User: Here is the target, a helix-turn-helix protein from Bacilli: MLRIKELLEEKNISIYQLSKLTGLYDSTLNNIVNNSEANPTFNKICKIADALEVSLDELRGDKHDPH
And the starting antibody Fv: VH: QVQLPESGPRLVKPSETLSLTCSVSGESISSSKNEYTWIRQHPGKGLEWIGNIFYDGSTSYSPSLKTRLTISIDTSKNQFYLRLNSATAADTAVYYCAREGQSEDYSGTIQFLMDVWGQGTTVTVSS VL: DIVMTQSPLSLPVTPGEPASISCRSSQSLENRVGRTLLDWYLQKPGQSPQLLIYLASNRFSGVPDRFSGSGSGTYFTLKISRVEAEDVGVYYCMQNLLEPLTFGQGTKVEIK

A model of the two together, with the target as the first chain:
Amino acid sequence: MLRIKELLEEKNISIYQLSKLTGLYDSTLNNIVNNSEANPTFNKICKIADALEVSLDELRGDKHDPH
Amino acid sequence: QVQLPESGPRLVKPSETLSLTCSVSGESISSSKNEYTWIRQHPGKGLEWIGNIFYDGSTSYSPSLKTRLTISIDTSKNQFYLRLNSATAADTAVYYCAREGQSEDYSGTIQFLMDVWGQGTTVTVSS
Amino acid sequence: DIVMTQSPLSLPVTPGEPASISCRSSQSLENRVGRTLLDWYLQKPGQSPQLLIYLASNRFSGVPDRFSGSGSGTYFTLKISRVEAEDVGVYYCMQNLLEPLTFGQGTKVEIK
């Protein structure tokens, strides 16, 4: 599960602002953020990481399995 | 065609709440998934962005107004609202609502256009 | 906040002559996919603003081709190849990259 929702809250960035920064549809981002079955492409993940100014590792969160 | 008439009191006393309504016609706020915006223009001055609301209720506010500002939405009435608490003479302005539409270009990249504006409503804050 | 600075603030023109308005931003307006989120608006006397140019250089639907936008990074230009009487009003640049969205001070174009 990607930490995108948490990062958006931490940085006070809306999904709409992320849409402007990444050039992705807000509906696509909503699905990635809120749908646990989302399967975004690597390119979309990179755009999100770049827009949030985080590494891919930060986007994934802890390397330990979250249980 | 999309229209965004603003309405509300023309005169507000200092310390009271400035409250405006934007009525959206020609599209459904919930199904269009657009962003809706308040912008104001002080007498003889330029344009100032106040804040946005998205169809899911998420908001972004101008930092200079954030502590006094609430933008809200009522999808059943197809309206969004501006509330600015503790009004002062500095809040005297023409207030516009606007819609920021999204469109996809050839590469699949989204572009954002503030392409529909209301006619504006003048609010005076006078002691 | 991204500061937008327009020049000139007042631009008297003769109909049929070209006009040029510049806009500077305090930081780059390019997003991660290489798009420049800089828009131009015209506010005609007594009217609300209307969109002219988006993404620095694209004319909005119905905007005459005498209007053109250019620029990248932090410096942008709106040009009117031959000014007509209906082009009078105040022109604003706006950055749409980062909140708060910010406008230039406006350039008043009027017939001399």
């Amino acid at each position: 599960m990607l930490r995108i929702k948490e990062l958006l809250e931490e940085k006070n960035i809306s999904i709409y602002q992320l849409s402007k920064l990444t050039g992705l549809y807000d509906s696509t981002l909503n699905n990635i953020v809120n749908n646990s079955e989302a399967n975004p492409t690597f390119n979309k993940i990179c755009k999100i990481a770049d827009a949030l100014e985080v590494s891919l590792d930060e986007l994934r969160g802890d390397k330990h399995d979250p249980h | 065609q999309v229209q965004l008439p603003e309405s509300g009191p023309r005169l507000v006393k200092p310390s009271e709440t400035l409250s405006l309504t934007c009525s959206v016609s020609g599209e459904s706020i919930s199904s269009s998934k657009n962003e809706y915006t308040w912008i104001r223009q002080h007498p003889g001055k330029g344009l100032e962005w106040i804040g946005n609301i998205f169809y899911d209720g998420s908001t972004s506010y101008s930092p200079s107004l954030k502590t006094r500002l609430t933008i809200s939405i009522d999808t059943s009435k197809n309206q969004f609202y501006l509330r600015l608490n503790s009004a002062t003479a500095a809040d005297t302005a023409v207030y516009y609502c606007a819609r920021e539409g999204q469109s996809e270009d050839y590469s699949g990249t989204i572009q954002f256009l503030m392409d529909v504006w209301g006619q504006g409503t003048t609010v005076t804050v006078s002691s | 906040d991204i500061v937008m600075t327009q020049s000139p603030l007042s631009l008297p023109v003769t109909p049929g002559e070209p006009a040029s308005i510049s806009c500077r931003s305090s930081q780059s307006l390019e997003n991660r996919v290489g798009r420049t989120l800089l828009d131009w608006y015209l506010q005609k006397p007594g009217q609300s603003p209307q969109l002219l140019i988006y993404l620095a250089s694209n004319r909005f639907s119905g905007v005459p081709d005498r209007f053109s936008g250019s620029g990248s990074g932090t410096y942008f230009t709106l040009k009117i190849s031959r000014v007509e009487a209906e082009d009078v009003g105040v022109y604003y640049c706006m950055q749409n990259l980062l909140e708060p969205l910010t406008f230039g001070q406006g350039t008043k174009v009027e017939i001399k």
Where do they meet?

Reply: VH surrounds the target's helical Tyr16 and Lys20 and reaches the loop from Gly23 to Tyr25. VL covers Gln17, Lys20 and Leu21, extending to Lys47, Asp50 and Ala51. Every structure and outcome here is computed, with nothing measured. Numbering is sequential along each chain; antibody residues are marked VH or VL, and unmarked residues are the target's.

User: What does VH Gln102Phe do?

Reply: By the model, it is less likely to bind than the start. The glutamine in CDR-H3 rests against Tyr16, and with phenylalanine no reliable complex emerges. The rigid ring may fit poorly in these surroundings.

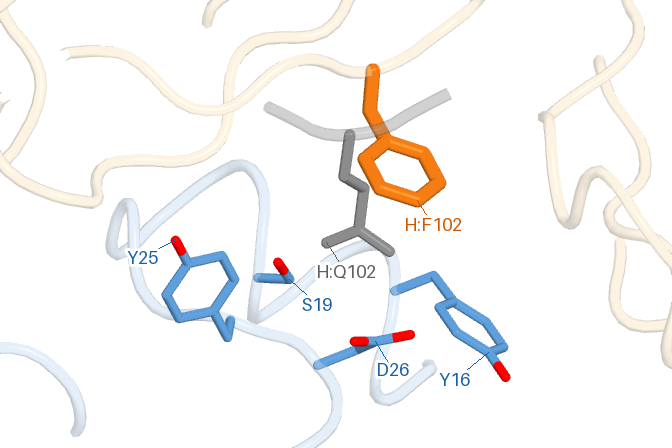
VH Gln102Phe near Tyr16 and Tyr25, with the old side chain gray, the new orange and target residues blue. Dashes in these pictures mark polar contacts in a single prediction; some don't hold up in repeat predictions, and the text doesn't count them.

User: And VL Leu37Phe?

Reply: This mutant is far more likely to bind, by the model, and becomes the best design so far. Leucine in CDR-L1 only grazes Lys20, whereas phenylalanine lies against Lys20 and Leu21, plausibly covering their nonpolar carbons better. The pose shifts: VL Asn31 moves its hydrogen bond from the backbone of Lys20 to that of Leu21, and VL Arg32 loses its own bond to Leu21.

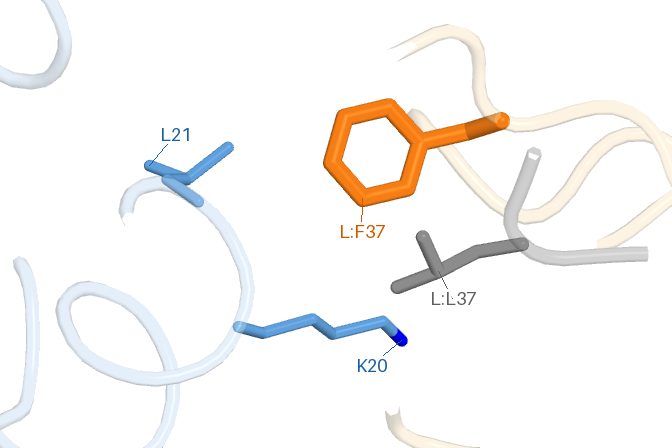
VL Leu37Phe beside Lys20 and Leu21.

User: What about adding VH Ile110Asp and VL Asn31Tyr?

Reply: Binding becomes much less likely, and the model finds no dependable pose. VH Ile110 lies along Gly23, Leu24 and Tyr25, with a backbone hydrogen bond to Gly23, while VL Asn31 bonds to Leu21. A charge against that loop or a bulky replacement for asparagine could each be responsible.

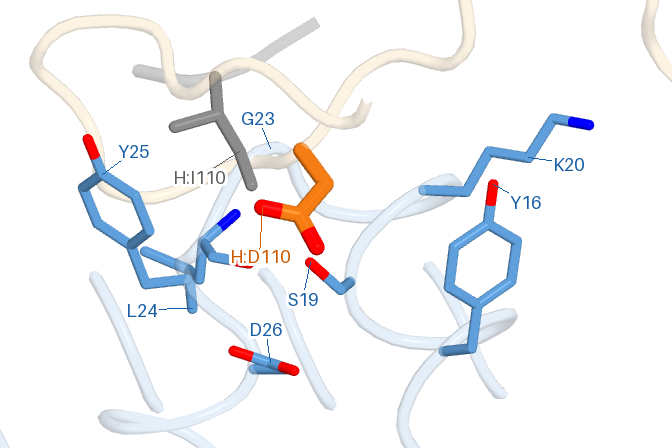
VH Ile110Asp near Gly23, Leu24 and Tyr25, overlaid on the earlier pose.

User: And VH Ile110Tyr alone?

Reply: The model rates it far less likely to bind, with no trustworthy pose. The spot against Gly23, Leu24 and Tyr25 seems to suit a compact aliphatic side chain better than a large ring.

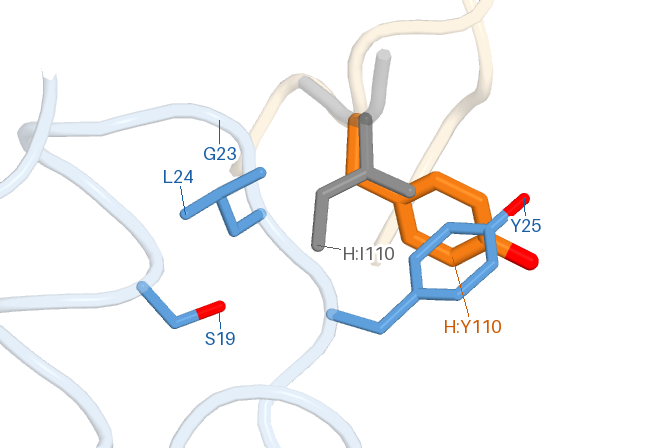
VH Ile110Tyr beside Gly23, Leu24 and Tyr25.

User: How about VL Arg32Ser with VL Phe37Tyr?

Reply: Predicted binding is much less likely, and the placement is uncertain. Serine lacks the arginine's reach to Asp50 and Glu53, and tyrosine adds a hydroxyl to the ring against Lys20 and Leu21. The two effects cannot be separated.

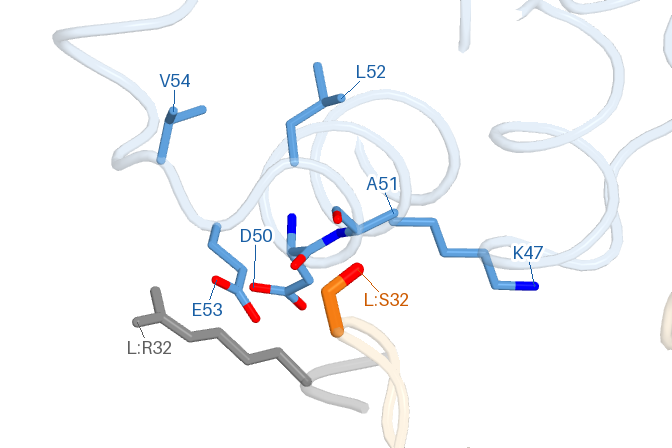
VL Arg32Ser near Asp50 and Glu53, overlaid on the earlier pose.

User: Next, VH Phe54Trp with VL Asn31Met, Arg35Leu and Phe37Glu?

Reply: This combination is far less likely to bind, by the model, and yields no convincing complex. It enlarges the ring against Tyr16, removes side chains that hydrogen-bond to the backbones of Leu21 and Lys20, and puts a charge where VL Phe37 packs. Any of these might hurt.

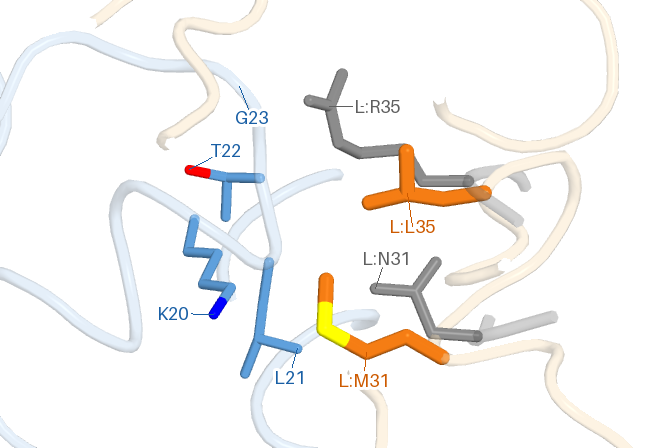
VL Asn31Met and Arg35Leu near Lys20, Leu21 and Thr22, overlaid on the earlier pose.

User: What of VH Phe54Leu, Thr109Ala, Ile110Phe and Phe112Asp?

Reply: The model makes binding much less likely and cannot settle on a pose. The original residues touch Tyr16 and the Gly23 loop, with VH Phe112 spanning Tyr16, Ser19 and Lys20. Trading that broad ring for aspartate is a plausible cost, though no mutation is tested alone.

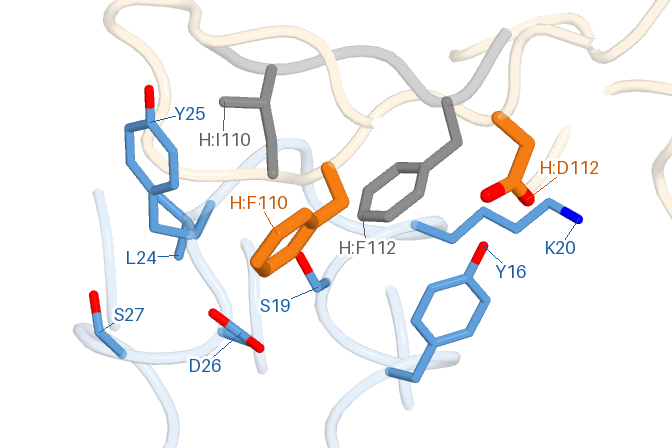
VH Ile110Phe and Phe112Asp near Tyr16, Lys20 and Tyr25, overlaid on the earlier pose.

User: And VH Lys33Arg?

Reply: It is about as likely to bind as the best design so far, by the model, and is not kept. Lysine in CDR-H1 brushes Tyr16; arginine brushes Asp26 too, but makes no firm contact.

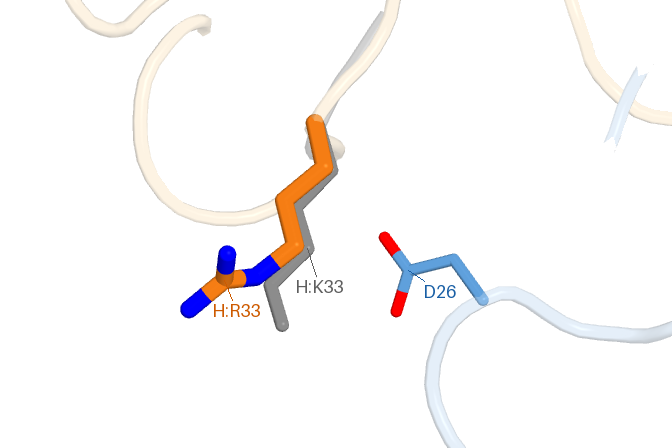
VH Lys33Arg near Asp26.

User: What happens with VH Glu100Ile and VL Phe37Tyr?

Reply: The mutant is predicted to be far less likely to bind, and its pose is unreliable. VH Glu100 hydrogen-bonds to Tyr16 and forms a salt bridge with Lys20; isoleucine can do neither. Tyrosine at VL 37 is again in a failing pair, so its share remains unknown.

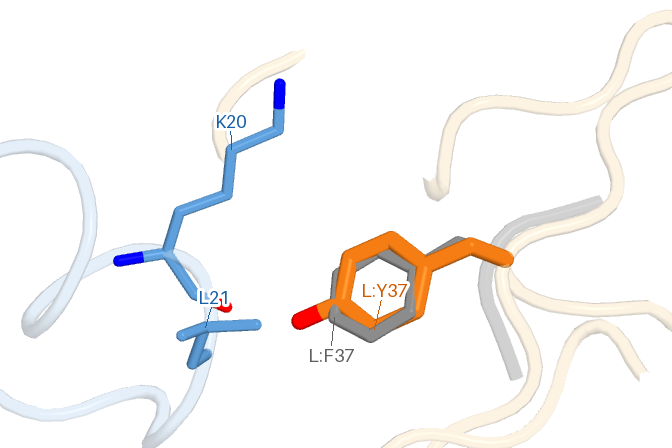
VL Phe37Tyr beside Lys20 and Leu21, overlaid on the earlier pose.

User: And VH Glu100Phe, Glu104Ile and Phe112Gly with VL Val33Leu?

Reply: Binding is much less likely here, by the model, with no credible pose. The mutations remove the glutamates bonding to Tyr16, Lys20 and Tyr25, along with the VH Phe112 ring. They also enlarge a valine nestled among Thr22, Lys47, Asp50 and Ala51. Blame cannot be assigned to any one.

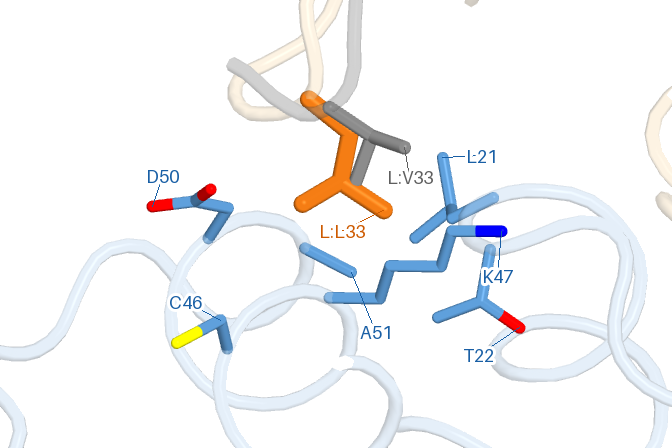
VL Val33Leu near Thr22, Lys47 and Asp50, overlaid on the earlier pose.

User: How does VL Arg35Lys fare?

Reply: It is far less likely to bind, by the model. Lysine keeps the charge and the hydrogen bond to the Lys20 backbone, but both it and VL Val33 lose contact with Thr22, while VL Leu97 gains a bond to Gln17. Arginine's broad, flat end may pack better, though these small differences hardly explain so large a drop.

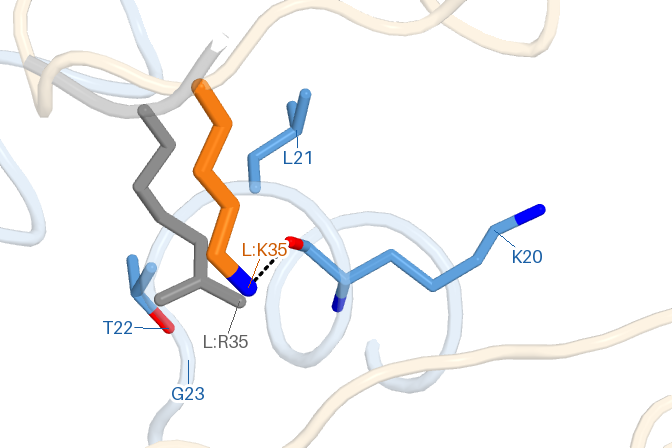
VL Arg35Lys beside Lys20 and Thr22.

User: And VL Arg32Val?

Reply: The model finds it more likely to bind, making it the best design so far. Arginine lies against Asp50 and Glu53. Valine instead tucks among Thr22, Lys47, Asp50 and Ala51 and makes a backbone hydrogen bond with Leu21, suggesting that a compact nonpolar group fits more closely. The pose shifts, restoring the bond from VL Asn31 to Lys20, while VH Thr109 and VH Ile110 lose hold of Gly23.

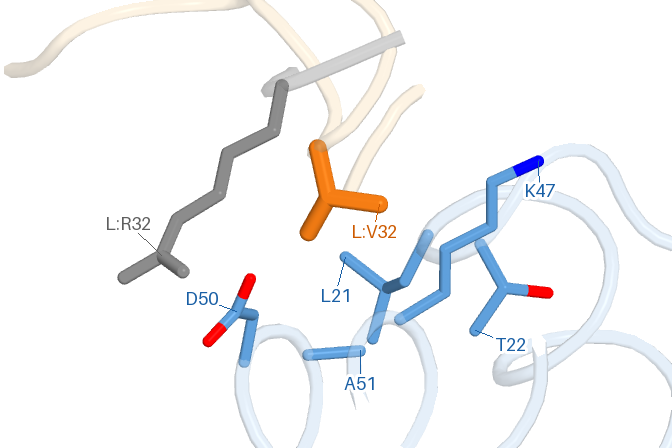
VL Arg32Val among Leu21, Thr22, Lys47 and Ala51, with the old binder overlaid on the new pose.

User: What about VH Phe54Thr with VH Ser58Phe?

Reply: Together they are more likely to bind, by the model, and both carry forward. In CDR-H2, threonine preserves the contact with Tyr16. Where serine had no lasting contact, phenylalanine lies across Asn12, Ile13 and Ser14. That extra surface probably helps, although neither mutation is isolated.

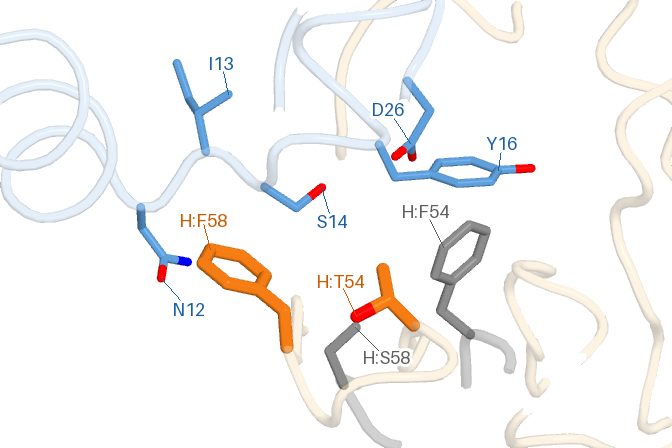
VH Phe54Thr and Ser58Phe near Asn12, Ile13, Ser14 and Tyr16.

User: And VH Ser32Arg, Lys33Arg, Thr54Leu and Gln102Phe?

Reply: Binding is again predicted to be more likely, and all four join the best design so far. Both arginines form salt bridges with Asp26, which neither old residue held. Leucine stays against Tyr16, and phenylalanine packs on Tyr25 where glutamine met Tyr16. VH Thr59 gains a backbone hydrogen bond to Asn12, and VH Ile110 touches Gly23 again. Earlier, VH Gln102Phe alone hurt and VH Lys33Arg alone was neutral, so context appears to matter, and credit belongs to the group.

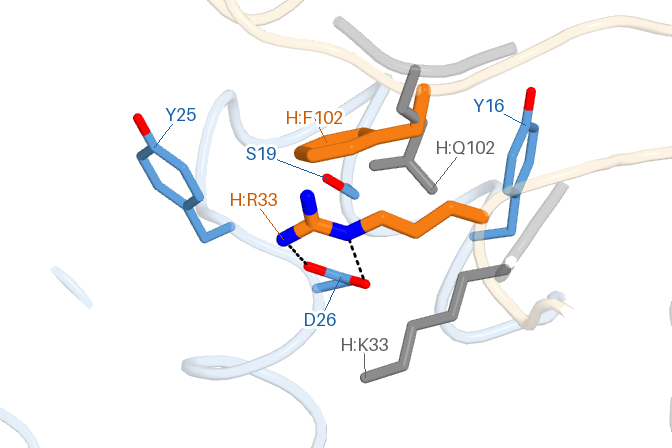
VH Gln102Phe and Lys33Arg near Tyr16, Tyr25 and Asp26.

User: What does VH Ile110Leu do?

Reply: The modelled likelihood of binding stays about the same, so isoleucine remains. Leucine touches Leu24 as well as Gly23 and Tyr25, and VH Phe102 adds Tyr16 and Asp26, but VH Glu104 loses its hydrogen bond to Tyr25. These changes may cancel.

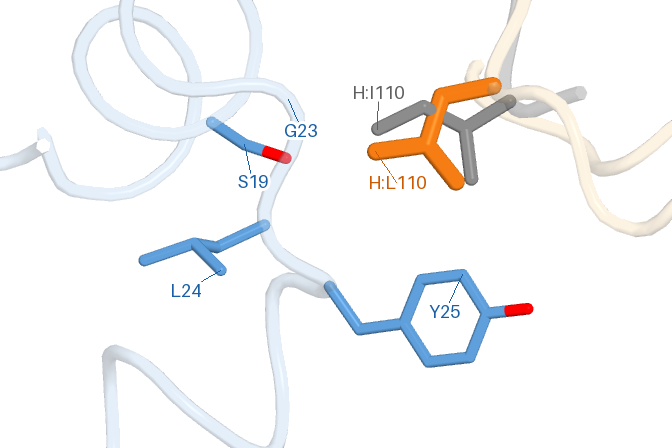
VH Ile110Leu beside Gly23, Leu24 and Tyr25.

User: And VH Gly101His with VL Thr36Ser?

Reply: By the model, binding is about equally likely, and neither is kept. Histidine, like glycine, only skims Tyr16, and VL 36 has no stable target contact either way. Nearby, VH Phe102 gains Asp26 while VH Glu104 loses its bond to Tyr25.

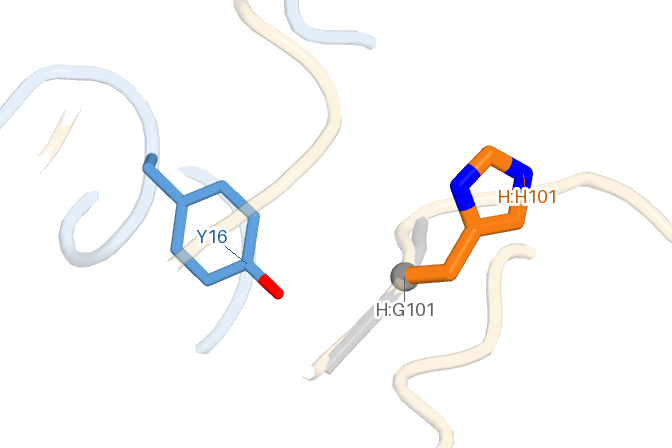
VH Gly101His near Tyr16.

User: How about VH Glu35Phe and Glu104Val with VL Val32His and Phe37Gly?

Reply: This mutant is far less likely to bind, by the model, and has no reliable pose. It replaces glutamates touching Tyr16 and Tyr25, puts a larger polar ring in the valine's niche near Ala51, and strips the ring from Lys20. Each could contribute.

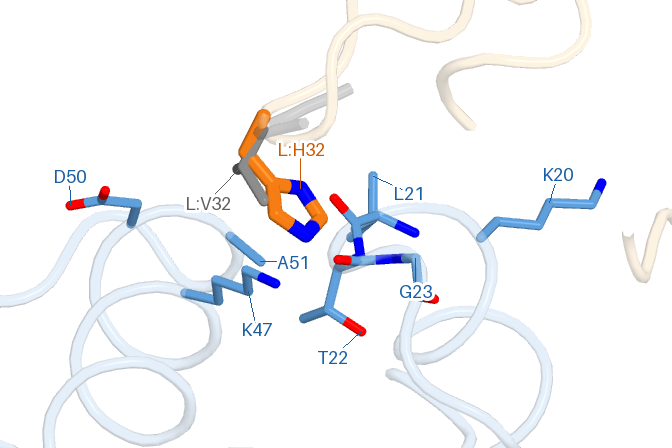
VL Val32His near Leu21, Lys47 and Ala51, overlaid on the earlier pose.

User: Which design is best overall, and what does this target want?

Reply: The best carries VH Ser32Arg, Lys33Arg, Phe54Leu, Ser58Phe and Gln102Phe, plus VL Arg32Val and Leu37Phe. Its predicted interface is confident, and by the model it is far more likely to bind than the start.
Its sequence: VH: QVQLPESGPRLVKPSETLSLTCSVSGESISSRRNEYTWIRQHPGKGLEWIGNILYDGFTSYSPSLKTRLTISIDTSKNQFYLRLNSATAADTAVYYCAREGFSEDYSGTIQFLMDVWGQGTTVTVSS VL: DIVMTQSPLSLPVTPGEPASISCRSSQSLENVVGRTFLDWYLQKPGQSPQLLIYLASNRFSGVPDRFSGSGSGTYFTLKISRVEAEDVGVYYCMQNLLEPLTFGQGTKVEIK

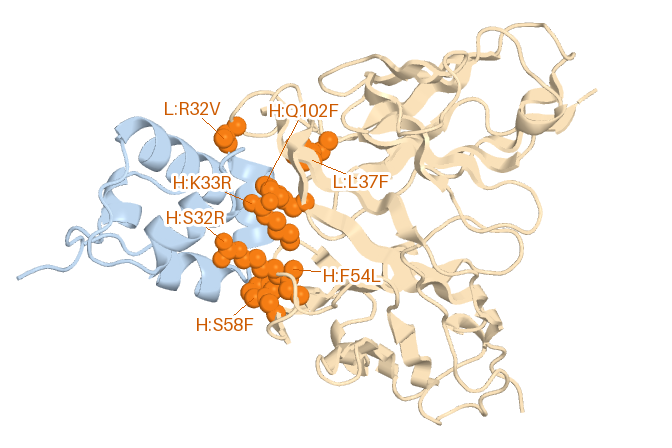
The final complex, target pale blue and binder pale orange, with side chains that differ from the start as orange spheres.

The predictions favor surrounding Tyr16 and Lys20 with both polar partners and nonpolar cover: glutamate at VH 100, and phenylalanine at VH 112 and VL 37. Single mutations most clearly support that VL ring and a compact valine at VL 32, near Thr22 and Ala51. They also favor keeping arginine at VL 35, and isoleucine or leucine at VH 110 beside the Gly23 loop.

With support only from combinations, the predictions favor arginines at VH 32 and 33 for Asp26, phenylalanine at VH 58 over Asn12 to Ser14, and phenylalanine at VH 102 against Tyr25. They argue against tyrosine at VH 110, lysine at VL 35, and combinations that strip away the central rings or the glutamates bonding to Tyr16, Lys20 and Tyr25.